User: The target is a DUF1902 domain-containing protein from Comamonadaceae.

Target sequence: MVNVIRPNFNRTPPFVAEVVFDAESGMWVASCDALCVATEAPSYEAVISRFWEVAPEIAAANGISFDENSRVEFRHIEDANTRKAL

Starting antibody Fv, with heavy (HC) and light (LC) chains each numbered sequentially: VH: QVQLVQSGAEVKKPGASVKVSCKASGYTLWKSYIHWVRQAPGQGLEWMGRIFPGLGDPKYAPRLQDRVTMTRDTSTSTVYMELSSLRSEDTAVYYCASRYGNRSYWGQGTTVTVSS VL: DVVMTQSPLSLPVTLGQPASISCKSSQSVQNSDGIDILNWFQQRPGQSPRRLIYQVSKRSPGVPDRFSGSGSGTDFTLKISRVEAEDVGVYYCLQVGPDGSLFGQGTRLEIK

The predicted pose of the binder on its target:
């Protein structure tokens, strides 16, 4: 490997997706306001994968450009009660 | 402040359909499930289904899945529940409910009366 | 058929005394992580329901600490340590699963 790839968060800001655990349903939720997209899955890893699976289609339906080359910052948000639920 | 406001009361004949709306204000509709729950006069609560507005992919109670349709309109922050082939047993108050963070919110209820 | 069974269905209680409501599920309420997903709701007369307890034992914001939940697997209990006049209403358990949710029949709490 000739080059080390340094973190470079695209000159345009990445989309921000919030990831939270919904203790009432027992499901993980990933949502992105800028795309008007949200999805759910039974695990943290699954909801990230599900987000990439559905976001391009939903964003397109909302008139927003988004595909596999778009960048997303996933922010896991929790408090003590959410952590205890896990 | 977070609020769920439902459409007004409906009177329908057997065999008709009804479409109840639920408009969210004070939070982003697509971030949480919207559930629909009904309550017949003097009876308990019955879960009808849910929709995740950010995905638009609903899930329905098996007893109702042939007659219920849930949709959303993100531009107006509104979800809809449509129940077709109405029967007198569908006379009930219909609620939408949502969760945001660790808080739970319920609409004021929509009375649907099915009579001949 | 899958059901949630509450007992008792009618619960007259003297003010200041404890109350206990049982909820039994015909199926496990655990999610894929083995966490029991069982909620309790209160409906006061003429009002929309409100959530009291989520995930078996966690109180929703603003719910007094006289309300507590316990249980595991298929058997769950809601307790009110000292019943107050404002506690009159119907209490429902709710099981949440991947294929949907199920309410119990409700327990009507009245002051005798």
């Amino acid at each position: 490997m000739v080059n080390v790839i340094r973190p470079n968060f695209n000159r345009t800001p990445p989309f921000v997706a919030e990831v939270v655990f919904d203790a009432e349903s027992g499901m993980w939720v990933a949502s992105c306001d800028a795309l008007c997209v949200a999805t759910e899955a039974p695990s943290y890893e699954a909801v990230i994968s599900r987000f990439w699976e559905v976001a391009p289609e939903i964003a397109a339906a909302n008139g927003i450009s988004f595909d596999e080359n778009s960048r997303v910052e996933f922010r896991h948000i929790e408090d003590a009660n959410t952590r205890k639920a896990l | 402040q977070v609020q769920l406001v439902q459409s007004g009361a409906e009177v329908k004949k057997p065999g008709a359909s009804v479409k109840v709306s639920c408009k969210a204000s004070g939070y982003t509709l697509w971030k949480s499930y919207i559930h629909w729950v009904r309550q017949a006069p003097g009876q308990g609560l019955e879960w009808m289904g849910r929709i995740f507005p950010g995905l638009g992919d609903p899930k329905y109670a098996p007893r109702l899945q042939d007659r219920v349709t849930m949709t959303r309109d993100t531009s107006t922050s509104t979800v809809y529940m449509e129940l077709s082939s109405l029967r007198s047993e569908d006379t009930a108050v219909y609620y939408c409910a949502s969760r945001y963070g660790n808080r739970s919110y319920w609409g004021q209820g929509t009375t649907v009366t099915v009579s001949s | 058929d899958v059901v949630m069974t509450q007992s008792p269905l009618s619960l007259p209680v003297t003010l200041g005394q404890p109350a206990s409501i049982s909820c039994k599920s015909s199926q496990s309420v655990q999610n894929s992580d083995g966490i029991d997903i069982l909620n309790w709701f209160q409906q006061r007369p003429g009002q929309s329901p409100r959530r009291l307890i989520y995930q078996v034992s966690k109180r929703s914001p603003g719910v007094p600490d006289r309300f507590s939940g316990s249980g595991s697997g298929t058997d769950f209990t809601l307790k009110i340590s000292r019943v107050e006049a404002e506690d009159v209403g119907v209490y429902y358990c709710l099981q949440v699963g991947p294929d949907g949710s199920l309410f119990g029949q409700g327990t009507r709490l009245e002051i005798k």

Expert: All structures and outcomes here are computed predictions, untested by experiment.

User: What do HC L55I and LC N31L do in the first step?

Expert: They are predicted to weaken binding. In the starting design, HC L55 rests against target V54 and I58, and LC N31 hydrogen-bonds to the target G26 backbone. Leucine's side chain cannot make that bond, but the variant has no reliable pose, so the cause is uncertain. The starting design stays.

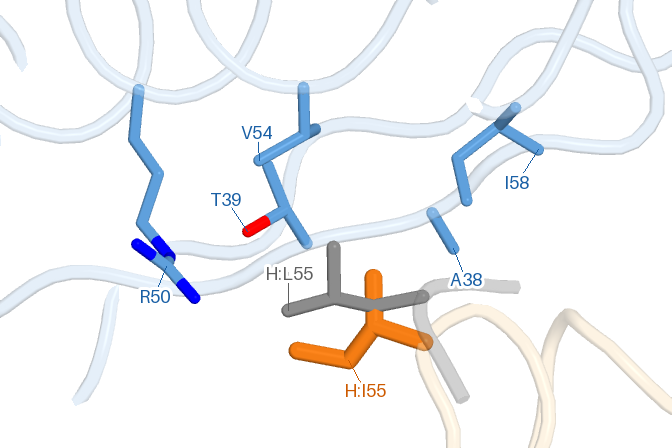
HC L55I near target R50, V54 and I58, with the old side chain gray, the new one orange and target residues blue. Here and below, any dashes link polar atoms that lie close in one sampled model; some don't hold up in repeat predictions, and the text doesn't count them.

User: What about HC L55E, HC R99S and LC K58I?

Expert: Predicted binding is greatly improved, making this the best design so far. HC E55 trades leucine's hydrophobic contacts for a hydrogen bond to target T39 and a salt bridge with target R50. HC S99 gives up arginine's salt bridges with target D22 and E24, but hydrogen-bonds to D22 and still touches E24. LC I58 settles against target N81, which lysine only grazed. The new charge pairing may help, though no substitution is isolated. All three carry forward.

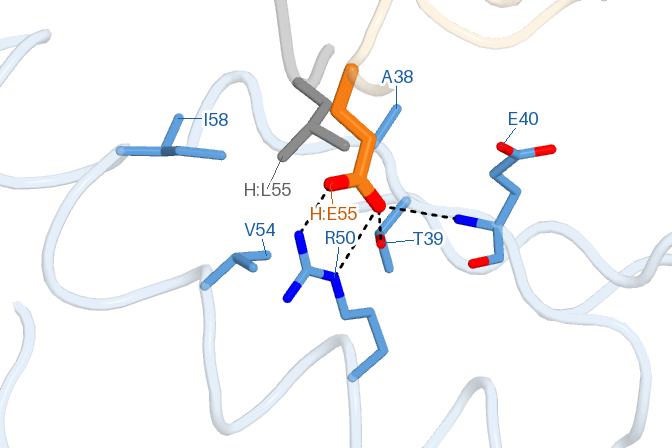
HC L55E beside target T39, E40, R50 and V54.

User: How do HC W30L, LC D33M and LC N39F fare on that design?

Expert: The variant ranks far lower and is dropped. HC W30 spreads over target S31, D33 and C36 through A38, a surface leucine is probably too small to cover. The LC substitutions remove side chains that hydrogen-bond to target W28 and the target A23 backbone. Without a dependable new pose, these remain possible explanations.

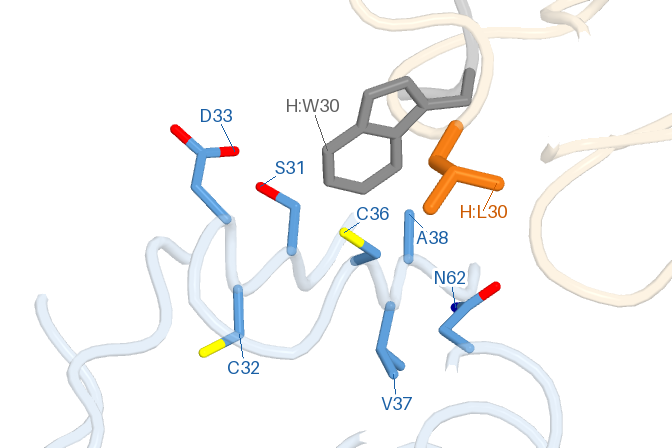
HC W30L with target S31, D33, C36, V37 and A38.

User: And HC Y100W, LC D33A and LC I58L?

Expert: Together they are predicted to be very harmful. HC Y100 hydrogen-bonds to target E18 and lies against V20 and V29, whereas tryptophan only brushes E18, perhaps because its larger ring fits poorly. LC A33 loses the bond to target W28, while LC L58 still meets target N81. None is kept.

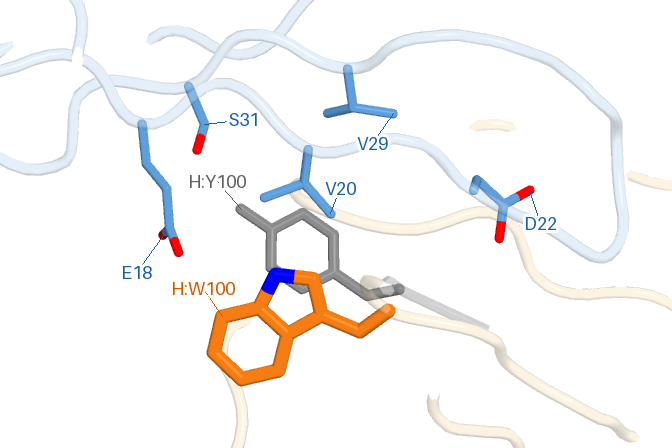
HC Y100W among target E18, V20, D22 and V29.

User: What happens with HC W30M, Y33H and F52Y?

Expert: Predicted binding is sharply reduced, so these are discarded. HC M30 retains only target A38 from tryptophan's broad patch. HC Y33 touches target D22, S25, M27 and V29 and hydrogen-bonds to E40, but histidine here reaches only S25. HC Y52 preserves phenylalanine's contacts with target V29 and A38 through E40. The shrunken contact surface is a plausible cause.

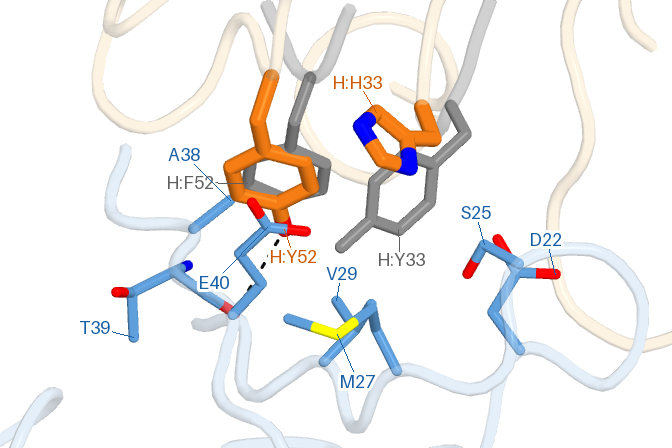
HC Y33H and F52Y facing target S25, V29, A38 and E40.

User: Suppose the step is HC S99N, HC Y100N and LC N39L.

Expert: That design is predicted to bind far worse and is set aside. HC N99 loses serine's hydrogen bond to target D22, and HC N100 has no stable contact where tyrosine had both packing and hydrogen bonds. LC L39 touches target E24 but cannot bond to A23. The HC G101 backbone also releases target D22, suggesting that this HC loop loses its seating.

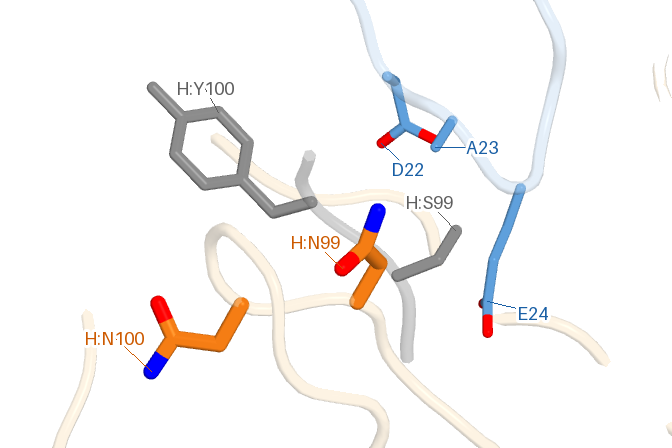
HC Y100N and S99N near target D22, A23 and E24, with the old binder laid onto the new pose.

User: What about HC H35S, F52H and E55H?

Expert: They rank far lower and are not kept. Beforehand, HC H35 contacts target E24 and S25, HC F52 covers the patch around target A38, and HC E55 pairs with target R50. Reduced packing and the missing negative charge could both matter, but the variant cannot be placed with confidence.

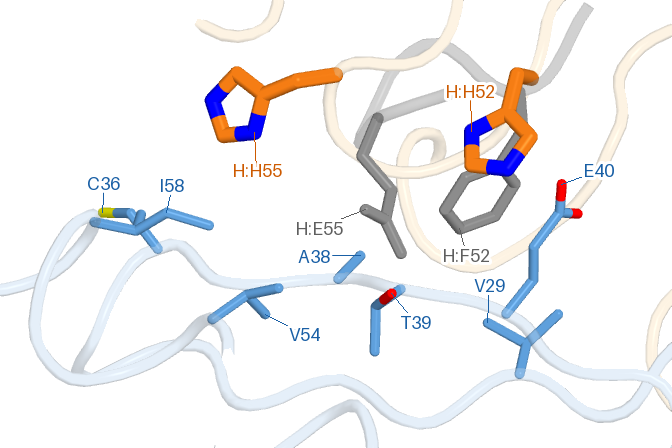
HC E55H and F52H with target V29, A38, T39 and E40.

User: How does HC Y33L with HC S99N compare?

Expert: The pair is predicted to weaken binding greatly, leaving the best design so far unchanged. Lacking tyrosine's ring and hydroxyl, HC L33 only skims target S25 and E40. HC N99 hydrogen-bonds to target E24 instead of D22. A salt bridge appears between HC R50 and target E40, apparently without compensating.

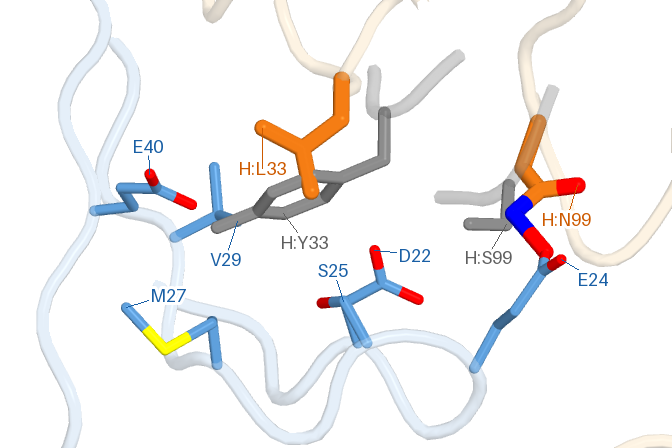
HC Y33L and S99N beside target D22, E24, S25 and E40.

User: And HC Y33H with LC P98E?

Expert: Predicted binding is essentially unchanged, and neither is adopted. This time HC H33 hydrogen-bonds to target S25 and E40 and touches M27, though tyrosine's contacts with D22 and V29 are gone. LC position 98 has no lasting contact either way. Histidine thus seems tolerable, and its earlier result probably depends on the accompanying substitutions.

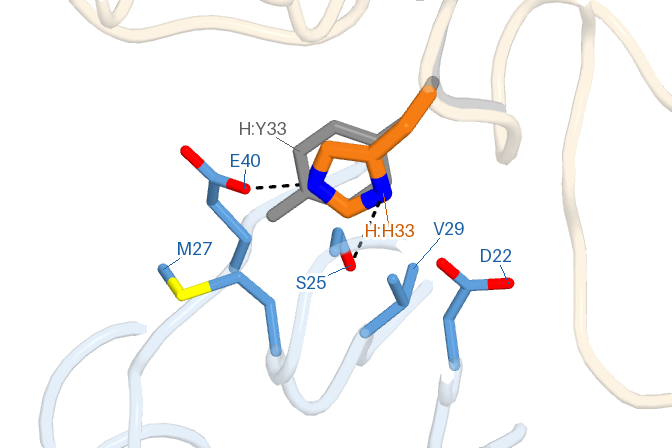
HC Y33H with target D22, S25, M27, V29 and E40.

User: How do HC G101R and LC I37L fare?

Expert: The variant is predicted to bind worse and is not kept. HC R101 loses glycine's backbone hydrogen bond to target D22 and only grazes I77 and D79. LC L37 keeps isoleucine's contact with target F21 but not those with A23 and G26. HC Y33 also loses touch with target D22 and V29, so the disturbance seems to spread.

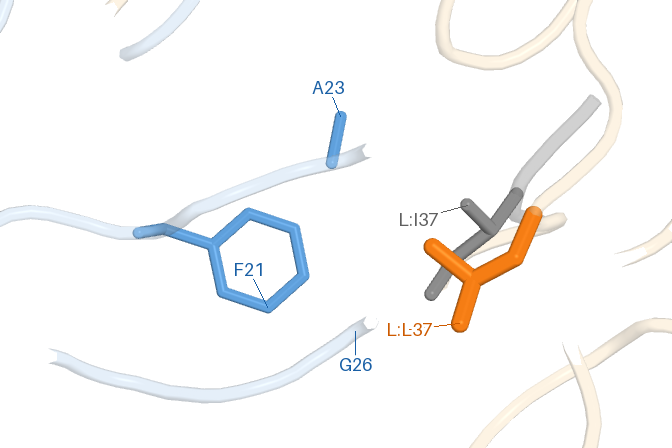
LC I37L beside target F21, A23 and G26.

User: What do HC Y33F and G54D do?

Expert: They are predicted to be harmless, ranking about level, and are not carried forward. HC F33 keeps tyrosine's packing but loses the hydrogen bond to target E40. HC D54 bonds to the backbone of target A38, which glycine hardly reached. The ring may matter more than the hydroxyl, unless the new bond masks a loss.

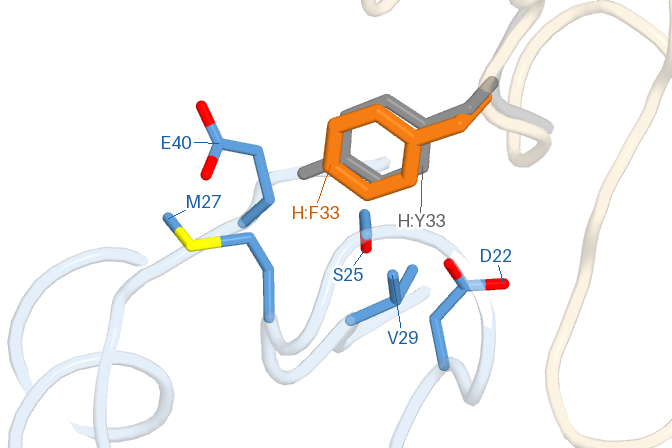
HC Y33F among target D22, S25, M27, V29 and E40.

User: What about LC N39F and I58R?

Expert: The design is predicted to bind much worse and is dropped. Phenylalanine cannot reproduce the hydrogen bond from LC N39 to the target A23 backbone, and arginine puts a long, charged side chain where LC I58 meets target N81. No trustworthy pose emerges to separate these effects.

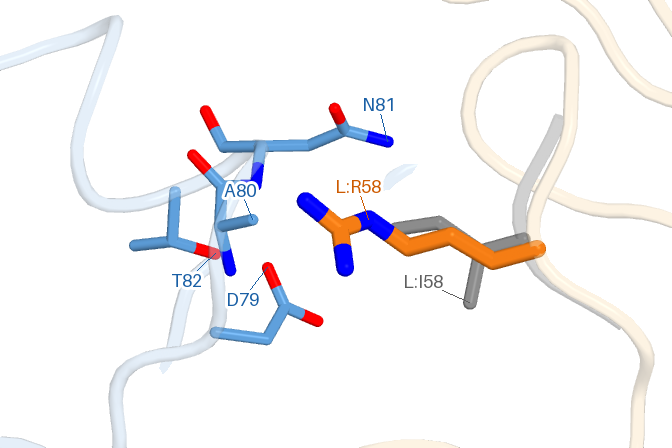
LC I58R near target D79, N81 and T82, with the variant laid onto the earlier design's pose.

User: And HC D57I with LC I37L?

Expert: This pair is predicted to strengthen binding, and both join the best design so far. HC I57 just brushes target E40, where aspartate had no stable contact, and LC L37 again keeps only target F21. New hydrogen bonds link the HC G101 and target A23 backbones, and LC N39 with target E24, while those from HC S104 to target E24 and LC D33 to target W28 disappear. Since LC I37L also appears in a lower-ranked variant, removing a negative charge near target E40 may be what helps.

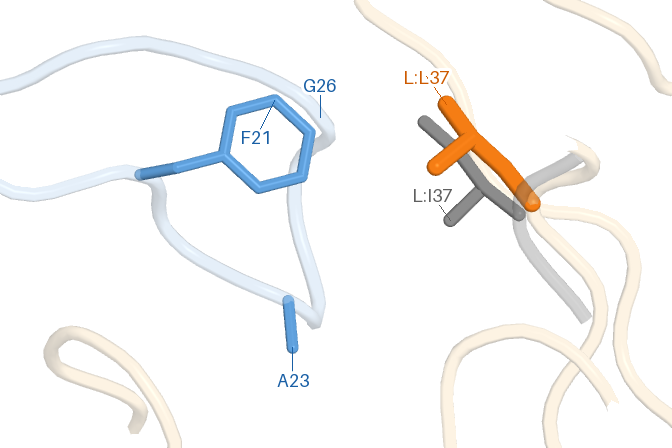
LC I37L with target F21, A23 and G26.

User: What happens with HC R50V, HC F52Y and LC L37P?

Expert: Predicted binding is greatly reduced, and none is retained. Valine may be too short to reach target S25 as HC R50 does, HC Y52 adds a hydroxyl to a closely packed ring, and LC P37 could distort the loop facing target F21. The pose is too uncertain to tell which matters.

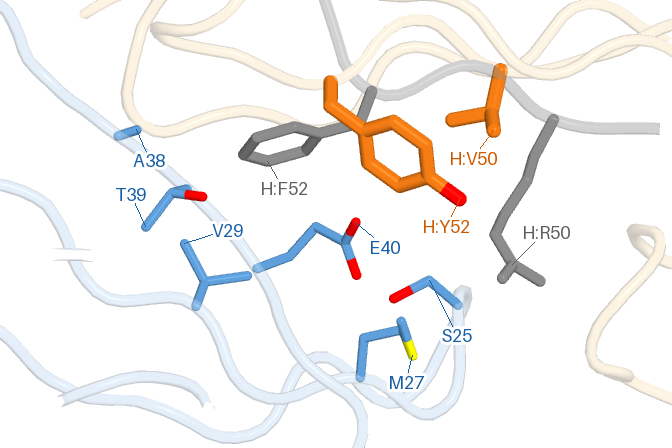
HC F52Y and R50V near target S25, V29, A38 and E40.

User: How do HC G54A and P58T compare?

Expert: They rank higher, giving a new best design so far. The added methyl of HC A54 rests on target A38, which glycine scarcely reached. HC position 58 has no lasting target contact before or after, though replacing proline could alter the loop. HC I57 now settles against target E40, and HC Y100 regains target V29. Snugger packing is a plausible reason, but either substitution could contribute.

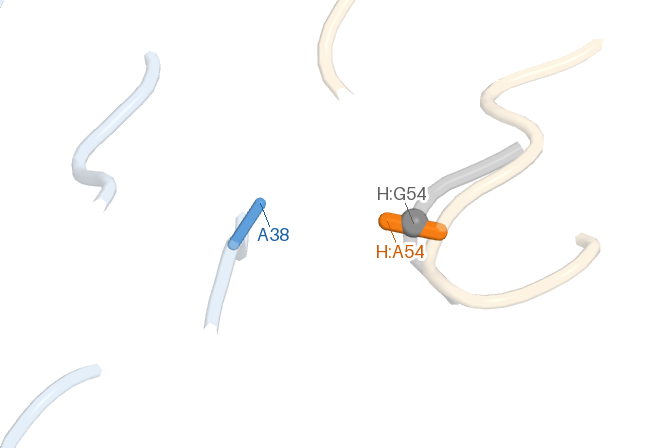
HC G54A beside target A38.

User: Suppose the step is LC N39R, S57D and G97E.

Expert: These are predicted to be harmful and are discarded. LC R39 keeps the bond to the target A23 backbone and swaps a hydrogen bond to E24 for a salt bridge. LC D57 pairs with target K84, where serine only skimmed N81, and LC position 97 still hardly reaches target S25. Although HC Y33 loses target V29, the contacts do not readily explain the result.

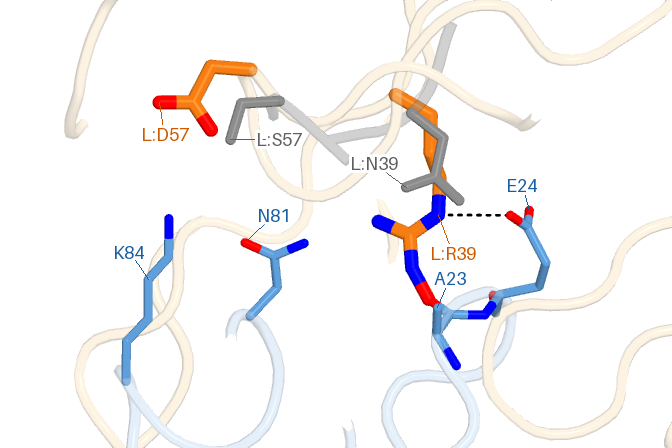
LC N39R and S57D with target A23, E24, N81 and K84.

User: What about HC G101F and LC I35T?

Expert: Predicted binding is about unchanged, so neither is adopted. HC F101 keeps the backbone bond to target D22, loses the one to A23, and adds packing against V20 and I77 through D79. LC T35 gives up faint contacts with target N81 and T82. Losses elsewhere, including the bond from LC N39 to target E24, may offset the added surface.

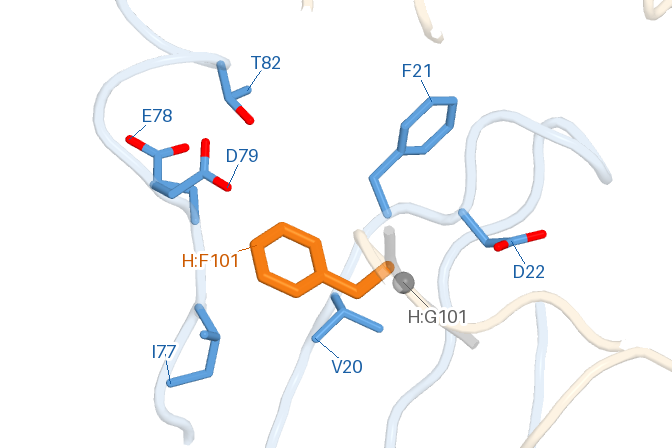
HC G101F among target V20, D22, I77, E78 and D79.

User: Which design is best overall?

Expert: The one carrying HC G54A, L55E, D57I, P58T and R99S with LC I37L and K58I. It is predicted to bind far better than the starting design, with a confidently modelled interface.

Final sequence: VH: QVQLVQSGAEVKKPGASVKVSCKASGYTLWKSYIHWVRQAPGQGLEWMGRIFPAEGITKYAPRLQDRVTMTRDTSTSTVYMELSSLRSEDTAVYYCASSYGNRSYWGQGTTVTVSS VL: DVVMTQSPLSLPVTLGQPASISCKSSQSVQNSDGIDLLNWFQQRPGQSPRRLIYQVSIRSPGVPDRFSGSGSGTDFTLKISRVEAEDVGVYYCLQVGPDGSLFGQGTRLEIK

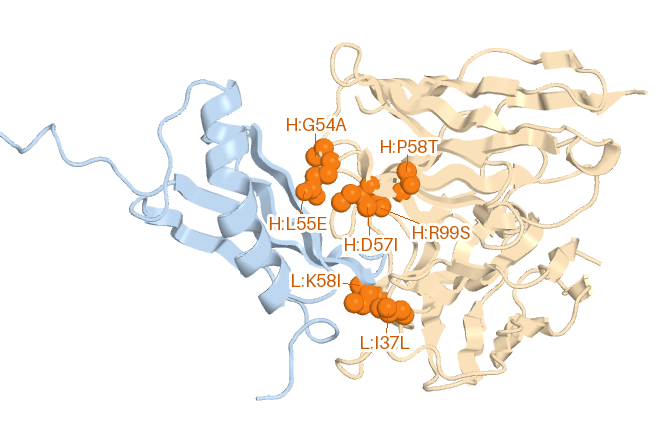
The whole final complex, with the target pale blue, the binder pale orange and side chains that differ from the start as orange spheres.

User: What does this target want from a binder?

Expert: The predictions favor aromatic side chains over the target's strands: HC W30 on target C36 through A38, HC F52 on target V29 and A38 through E40, and HC Y100 on target E18, V20 and V29. HC position 33 seems to need a ring, with phenylalanine or histidine able to replace tyrosine in some combinations.

Around that core, they favor glutamate at HC 55 facing target R50, small alanine at HC 54, and uncharged isoleucine at HC 57 and LC 58. Target D22 through E24 is held by hydrogen bonds from compact HC S99 and LC N39 and the backbone of HC 100 and 101, plus a salt bridge from LC R51.

The predictions disfavor replacing core rings with aliphatic or small polar side chains, enlarging HC Y100, or making LC 39 hydrophobic, and extra salt bridges alone do not ensure a higher rank. Because every step combines substitutions, these preferences for individual positions remain inferences.